# Side-chain replacements in a minibinder against a Rieske domain-containing protein

The target was a Rieske domain-containing protein from Gammaproteobacteria.

Target sequence: MPKYSVGSVNDIPPGQRKVTKVEGNKVIVFHLDSGFFATEASCPHLRLPLGKGDMLDGDVLQCPIHRAKFCVKTGDVKQWACFPPGIQLLNVVRGAKALKTYPVHIENDEVFVEF

Starting minibinder sequence: PSAAERALRYEKILEDARDDPSPENKRRFLELLIMGSRAAGRKYMSAAKREKYKGSFLLLEFDFEEVLDEFVDALKDPKKRRKLFNQFVLFLNN

Backbone model:
Amino acid sequence: MPKYSVGSVNDIPPGQRKVTKVEGNKVIVFHLDSGFFATEASCPHLRLPLGKGDMLDGDVLQCPIHRAKFCVKTGDVKQWACFPPGIQLLNVVRGAKALKTYPVHIENDEVFVEF
Amino acid sequence: PSAAERALRYEKILEDARDDPSPENKRRFLELLIMGSRAAGRKYMSAAKREKYKGSFLLLEFDFEEVLDEFVDALKDPKKRRKLFNQFVLFLNN
């Protein structure tokens, strides 16, 4: 239940995200309309970076390389890796895996992530 | 080598990685996966898109090594192994 500061709420304006390293783990902290959320920064597909992925529908992060889609609130897979053509061969041996999420706490305008 | 000879080679690579997952046999399986994925990508992309995206799909980062054992373990499932074999034939024997 240790939690770690990732900065002030003001460091992550609404609609923005912060990629940071906490206790050796790369995480992304999102400031959504519904609050703050945190996920791992590596795609469950092949562990490639997620930080520059597009945000869709307000809460769905798309991997910028293979276009897997994940809800950042729950980690649920909305779409498994689907790009480029040919990726289906790898999907035979590596099926959908949820995106890891971490609890976020706001205390006195400070954002904390729990590991 | 003939289409039949290539198909026998794919089957042997899959069997060797399943039955004897030595570093060498795992490497051969990984190389076949990468080759098949590249061939499938080339088959389904237009010439203009192939030029635009060449290298991008195929730049598998070092993190690919972290999942290799999961790929090898998938070969224990006969359905997955058969499906992979059929895809290698489809994409590498044209």

All structures and effects on binding described here were computed rather than measured.

## Step 1: A74->Y

Replacing A74, in the binder's third helix, with tyrosine made the design rank lower than the starting sequence. The change put a large aromatic ring in place of a methyl group. Neither version could be placed reliably on the target, so no contact could account for the difference. The starting sequence remained the working design.

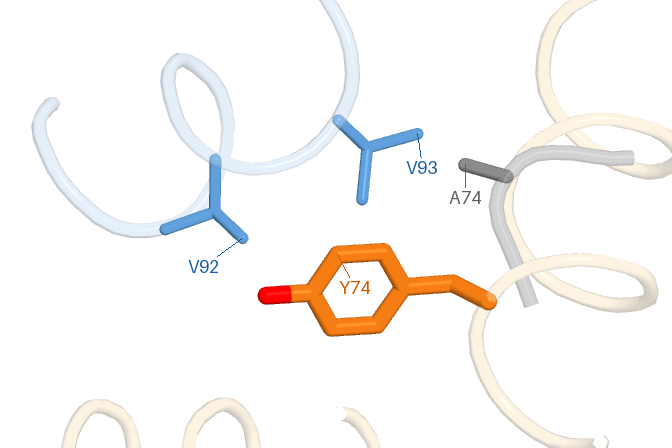
A74->Y is shown near target V92 and V93, with the old side chain in gray, the new one in orange and target residues in blue. In every panel, a dashed line is a polar contact in that particular model; the text counts only contacts that most of the models share.

## Step 2: A74->W

Tryptophan at the same binder position also ranked lower, and the binding arrangement stayed uncertain. Both aromatic replacements had now fared worse than alanine. This suggested that added bulk was unhelpful here, although there was no dependable evidence of a clash. A74 was retained.

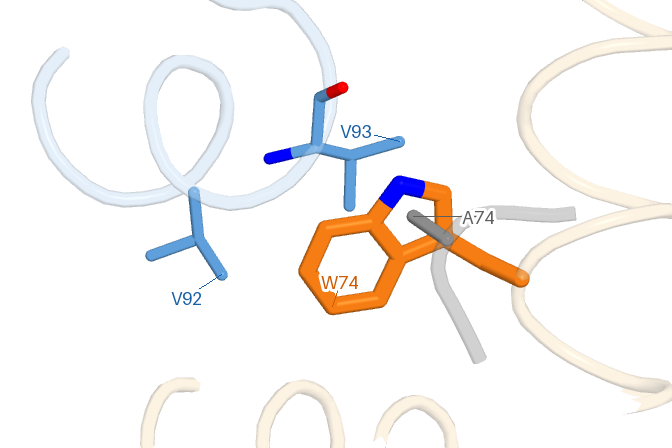
A74->W is shown near target V92 and V93.

## Step 3: F88->H

With histidine in place of F88, in the binder's fourth helix, predicted binding was reduced. Histidine preserves a flat ring but is smaller and more polar than phenylalanine. A loss of hydrophobic surface may have mattered, but neither complex was modelled well enough to tell. The working design kept F88.

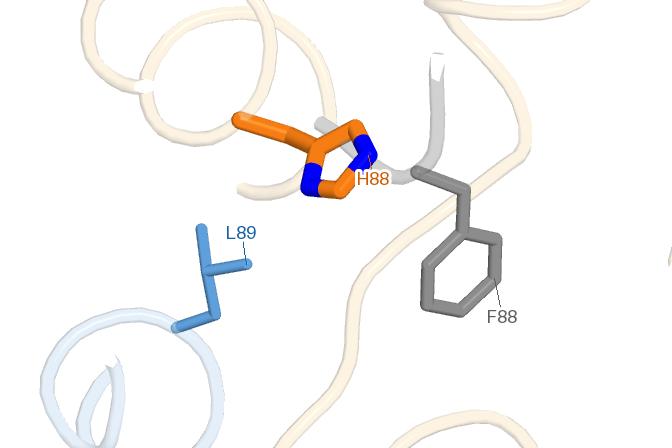
F88->H is shown near target L89, with the old binder laid onto the new pose.

## Step 4: S37->E

The replacement S37->E, in the binder's second helix, ranked worse and was discarded. It exchanged a small, neutral side chain for a longer, negatively charged one. Such a charge generally needs water or a complementary partner around it, and the predictions were too uncertain to show what it encountered.

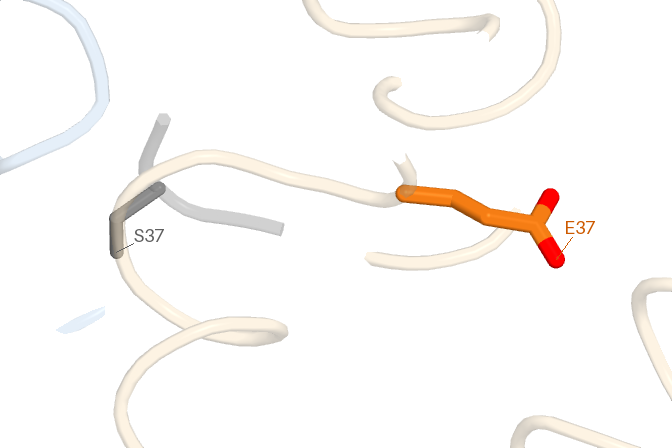
S37->E is shown with the old binder laid onto the new pose and no target residue close enough to be drawn.

## Step 5: E61->N/F88->H

Combining E61->N in the binder's third helix with F88->H in its fourth gave a lower-ranking design, still without a well-defined position on the target. Asparagine removed a negative charge and shortened the side chain at position 61. Since F88->H had already ranked lower alone, the result said little about asparagine itself, except that it did not rescue the histidine variant. Neither replacement was kept.

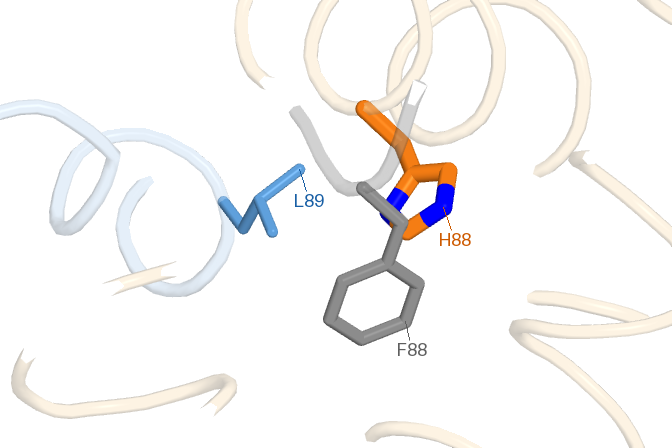
The F88->H replacement from this pair is shown near target L89, with the old binder laid onto the new pose.

## Step 6: E70->Y

Predicted binding was reduced when tyrosine replaced E70 in the binder's third helix. A flexible acidic side chain became a neutral aromatic one, altering charge and shape together. Without a trustworthy model of either complex, the two effects could not be separated. Glutamate stayed in the working design.

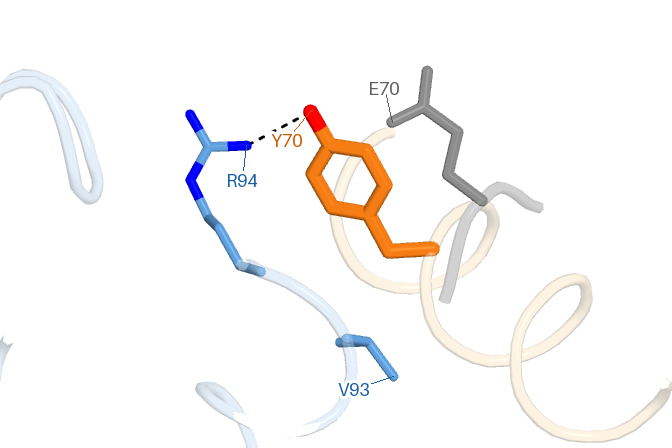
E70->Y is shown near target V93 and R94, with the old binder laid onto the new pose.

## Step 7: F57->R/V67->L

The pair F57->R/V67->L, both in the binder's third helix, ranked worse than the working design. One replacement turned a hydrophobic ring into a positively charged chain, while the other lengthened an aliphatic side chain by a carbon. The binder's placement remained unresolved, and this comparison could not assign the loss to either change. The pair was set aside.

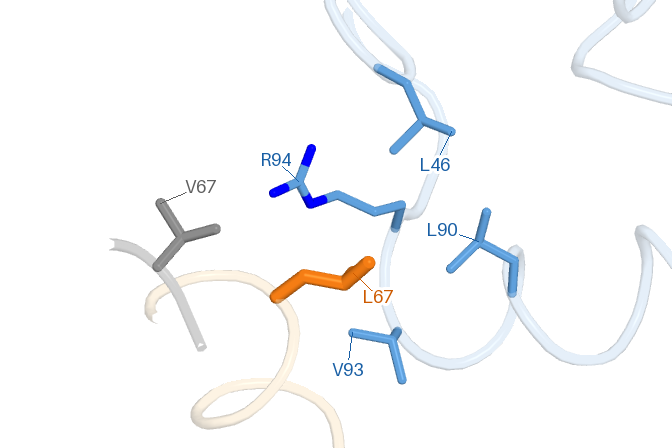
The V67->L replacement from this pair is shown near target L46, L90, V93 and R94, with the old binder laid onto the new pose.

## Step 8: E70->R

Arginine at binder position 70 ranked lower than the original glutamate and was not carried forward. Like tyrosine, it removed a negative charge, in this case reversing it. The two results were consistent with a preference for an acidic residue, although the models offered no reliable partner for one.

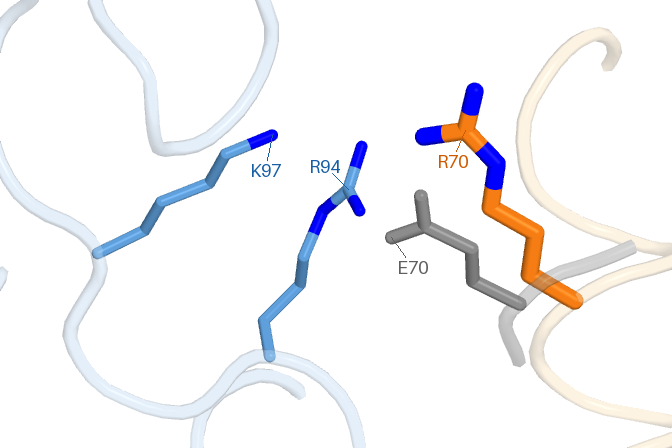
E70->R is shown near target R94 and K97.

## Step 9: Y44->H/M45->H

Placing histidines at both Y44, in the binder's second helix, and M45, in the following loop, reduced predicted binding. Two side chains with substantial nonpolar surface gave way to more polar rings. Their separate effects were unknown, and no credible interface emerged to explain the result. Both original residues were retained.

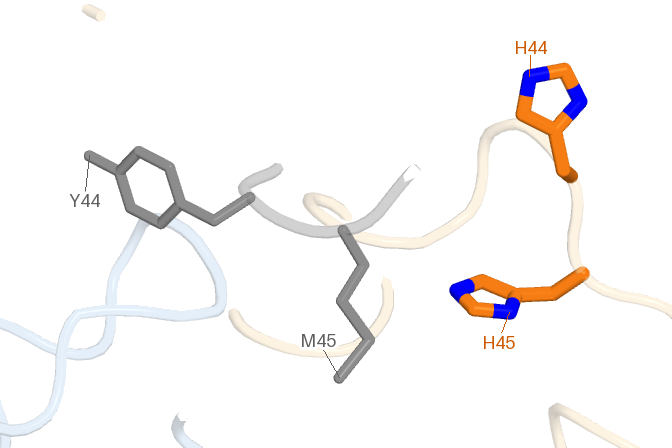
Y44->H/M45->H is shown with the old binder laid onto the new pose and no target residue close enough to be drawn.

## Step 10: F88->W

The design ranked worse with tryptophan at binder position 88, so F88 again stayed. Rings both smaller and larger than phenylalanine had now fallen short, and both carried nitrogen. The position may have favored phenylalanine's size or its wholly nonpolar ring, but the uncertain structures could confirm neither idea.

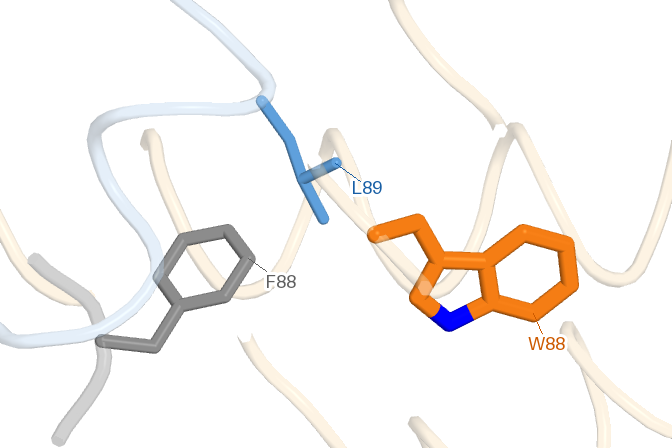
F88->W is shown near target L89, with the old binder laid onto the new pose.

## Step 11: G41->E

Introducing glutamate at G41, in the binder's second helix, lowered the ranking. Glycine leaves room that any side chain would occupy, and glutamate added charge as well as volume. The complex was still too poorly defined to reveal a cause, and the starting sequence remained the working design.

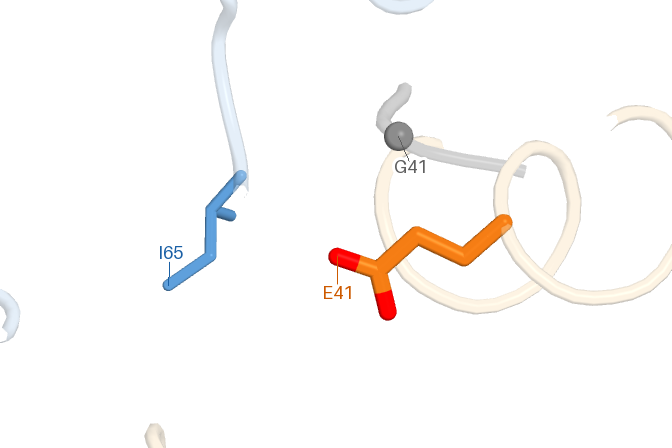
G41->E is shown near target I65, with the old binder laid onto the new pose.

## Step 12: V67->L

On its own, V67->L ranked far higher and became the working design. The binder now had a credible placement on the target, in which L67, on its third helix, rested against target R94. Arginine has a charged tip, but its hydrocarbon stem can support a nonpolar neighbor. Leucine reaches farther than valine and is also better suited to a helix, so either property may have helped. That contact alone did not fully explain so large a change.

This result also clarified step 7. The same leucine had been present there, which pointed to F57->R as the damaging member of that pair.

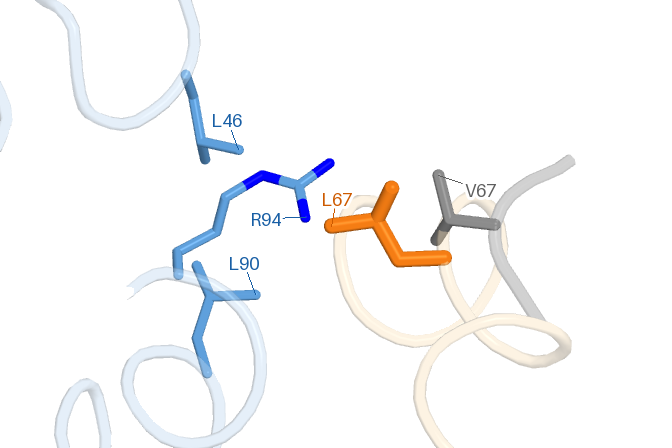
V67->L is shown near target L46, L90 and R94, with the old binder laid onto the new pose.

## Step 13: F71->M/Q87->L

Predicted binding improved with F71->M in the binder's third helix and Q87->L in its fourth, and both entered the working design. F71 had contacted target L89, L90 and V93, whereas the slimmer, more flexible methionine touched only L90 and V93. Binder Q87 had lain against target Q88 and L89 and formed hydrogen bonds to their backbone. Leucine gave up those bonds but kept the contact with both residues.

New contacts appeared elsewhere: binder L60 met target P84, binder L67 reached target L90, and binder E70 met target V93. The pair may therefore have let the binder settle more closely against this largely hydrophobic surface, outweighing the lost hydrogen bonds. Neither replacement was tested alone, so the credit belonged to the combination.

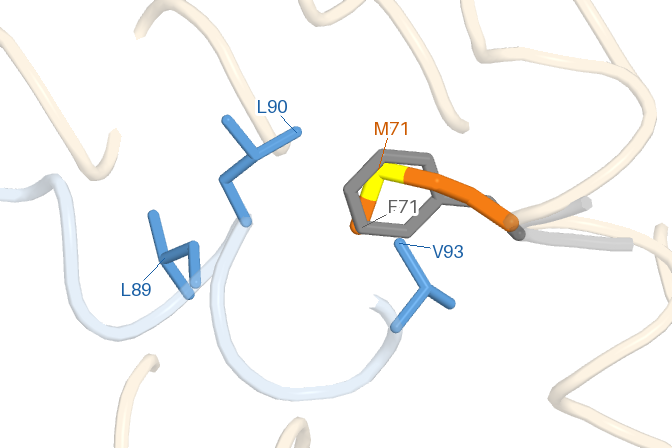
The F71->M replacement from this pair is shown near target L89, L90 and V93.

## Step 14: E70->K

Lysine at binder position 70 ranked lower than the working design. E70 had touched target V93 and formed a salt bridge with target R94. Lysine lost both interactions and put a positive charge close to that arginine. Elsewhere, binder D63 gained contact with target L46, while binder K83 lost contact with target V92.

Tyrosine, arginine and lysine had all ranked below glutamate at this position, although the first two were tried in the starting sequence. Loss of the negative charge was the simplest shared explanation, with repulsion probably adding a penalty for the basic residues. E70 was kept.

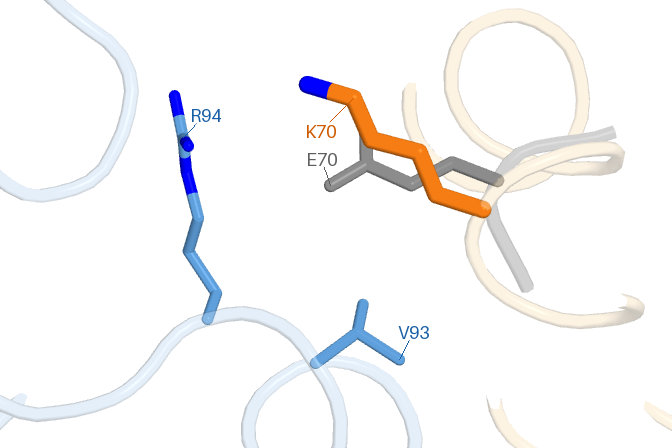
E70->K is shown near target V93 and R94.

## Step 15: S56->A

Replacing S56 with alanine, in the binder's third helix, left predicted binding essentially unchanged. Both side chains lay against P84 in a target loop. Alanine is effectively serine without its hydroxyl group, so the result suggested that this group contributed little and that either small residue could serve. The working design retained serine.

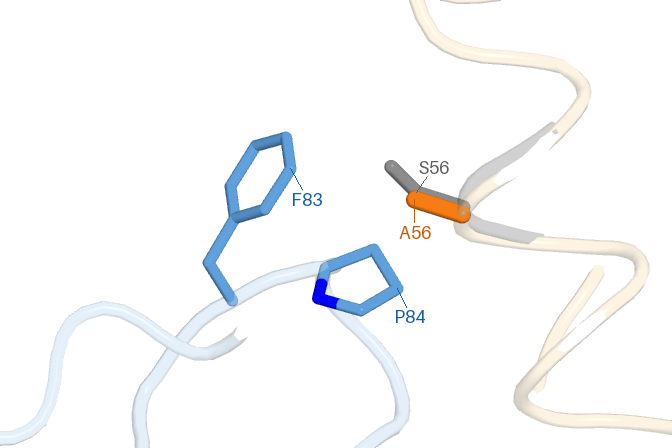
S56->A is shown near target F83 and P84.

## Step 16: D63->E

Lengthening D63 to glutamate, in the binder's third helix, made the design rank higher, and the replacement was carried forward. Aspartate had contacted target L90. Glutamate instead lay against target L46 and formed a hydrogen bond with target H66, both of them loop residues. Binder M71 lost its contact with target L90, but the overall prediction still improved.

Because the charge was conserved, reach was the likely advantage. The extra methylene group apparently brought the carboxylate within range of the histidine while offering more nonpolar surface to the leucine.

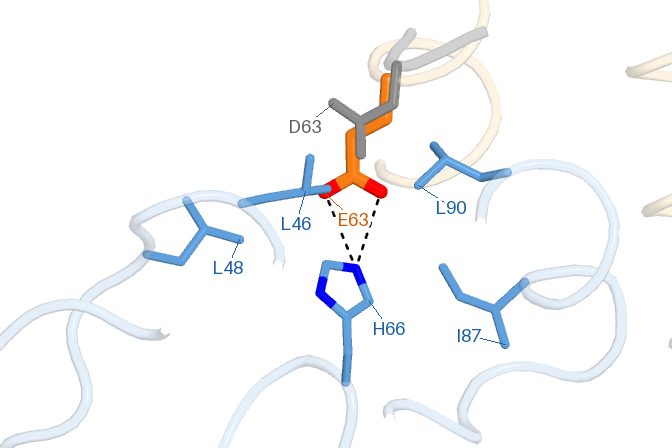
D63->E is shown near target L46, L48, H66, I87 and L90.

## Step 17: K83->A

With K83->A, in the binder's fourth helix, the design ranked about level with the working design. Lysine had rested against target V92, which the much shorter alanine only grazed. Neither that contact nor the positive charge appeared to be essential. With no clear gain from the replacement, K83 stayed.

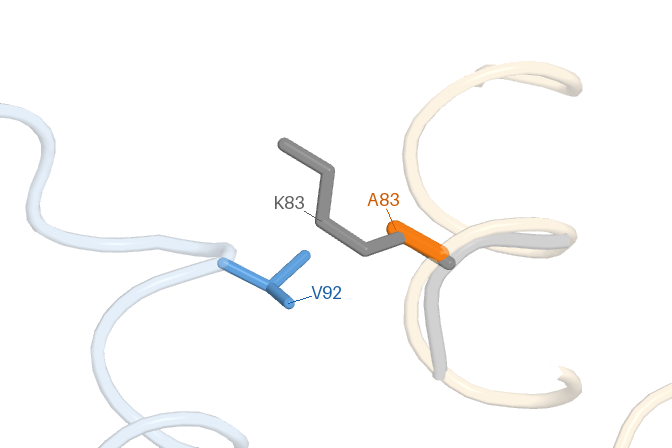
K83->A is shown near target V92.

## The final design: D63->E/V67->L/F71->M/Q87->L

The best design overall carried these four replacements. It ranked far higher than the starting sequence, and its interface was predicted with confidence.

Final minibinder sequence: PSAAERALRYEKILEDARDDPSPENKRRFLELLIMGSRAAGRKYMSAAKREKYKGSFLLLEFEFEELLDEMVDALKDPKKRRKLFNLFVLFLNN

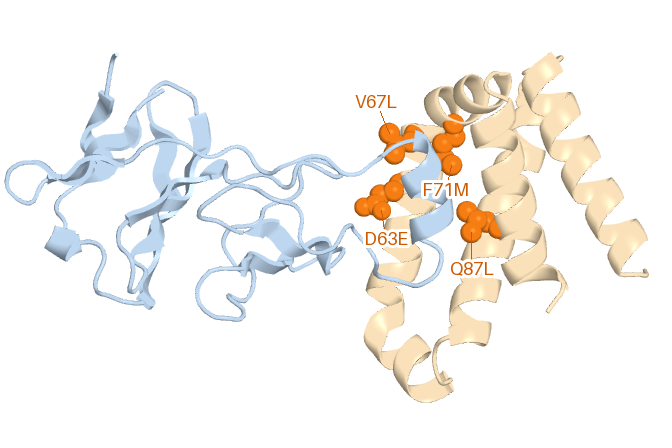
The final complex is shown with the target in pale blue, the binder in pale orange, and the side chains at D63->E/V67->L/F71->M/Q87->L as orange spheres.

## What the predictions favored for this target

The predictions favored a largely nonpolar binder face covering the target's F83–G86 loop and the helical stretch from I87 to V93. Binder A40, Y44, M45, Y53, S56 and F57 covered target F83, P84 and P85, and binder L60 spanned the loop and helix. Target L89 was surrounded by binder L33, F64, L84, L87, F88 and F91, while target L90 met binder L60, F64 and L67. Many of these binder positions were never varied, so their roles rested on the modelled contacts alone.

Among the tested positions, leucine at binder position 67 gave the largest predicted gain, and M71 and L87 were favored as a pair. Polar interactions called for two acidic binder residues: a glutamate at 63, long enough to reach target H66, and another at 70, paired with target R94. Position 56 accepted serine or alanine, and position 83 tolerated shortening to alanine.

The clearest thing to avoid was a positive charge at binder position 70, beside target R94. Arginine at binder position 57, whose phenylalanine covered target P84 and P85, also appeared unfavorable. More tentative lessons came from binder variants that were never reliably placed on the target. These favored keeping phenylalanine at 88 and avoiding large aromatic residues at 74, glutamate at 37 or 41, and paired histidines at 44 and 45.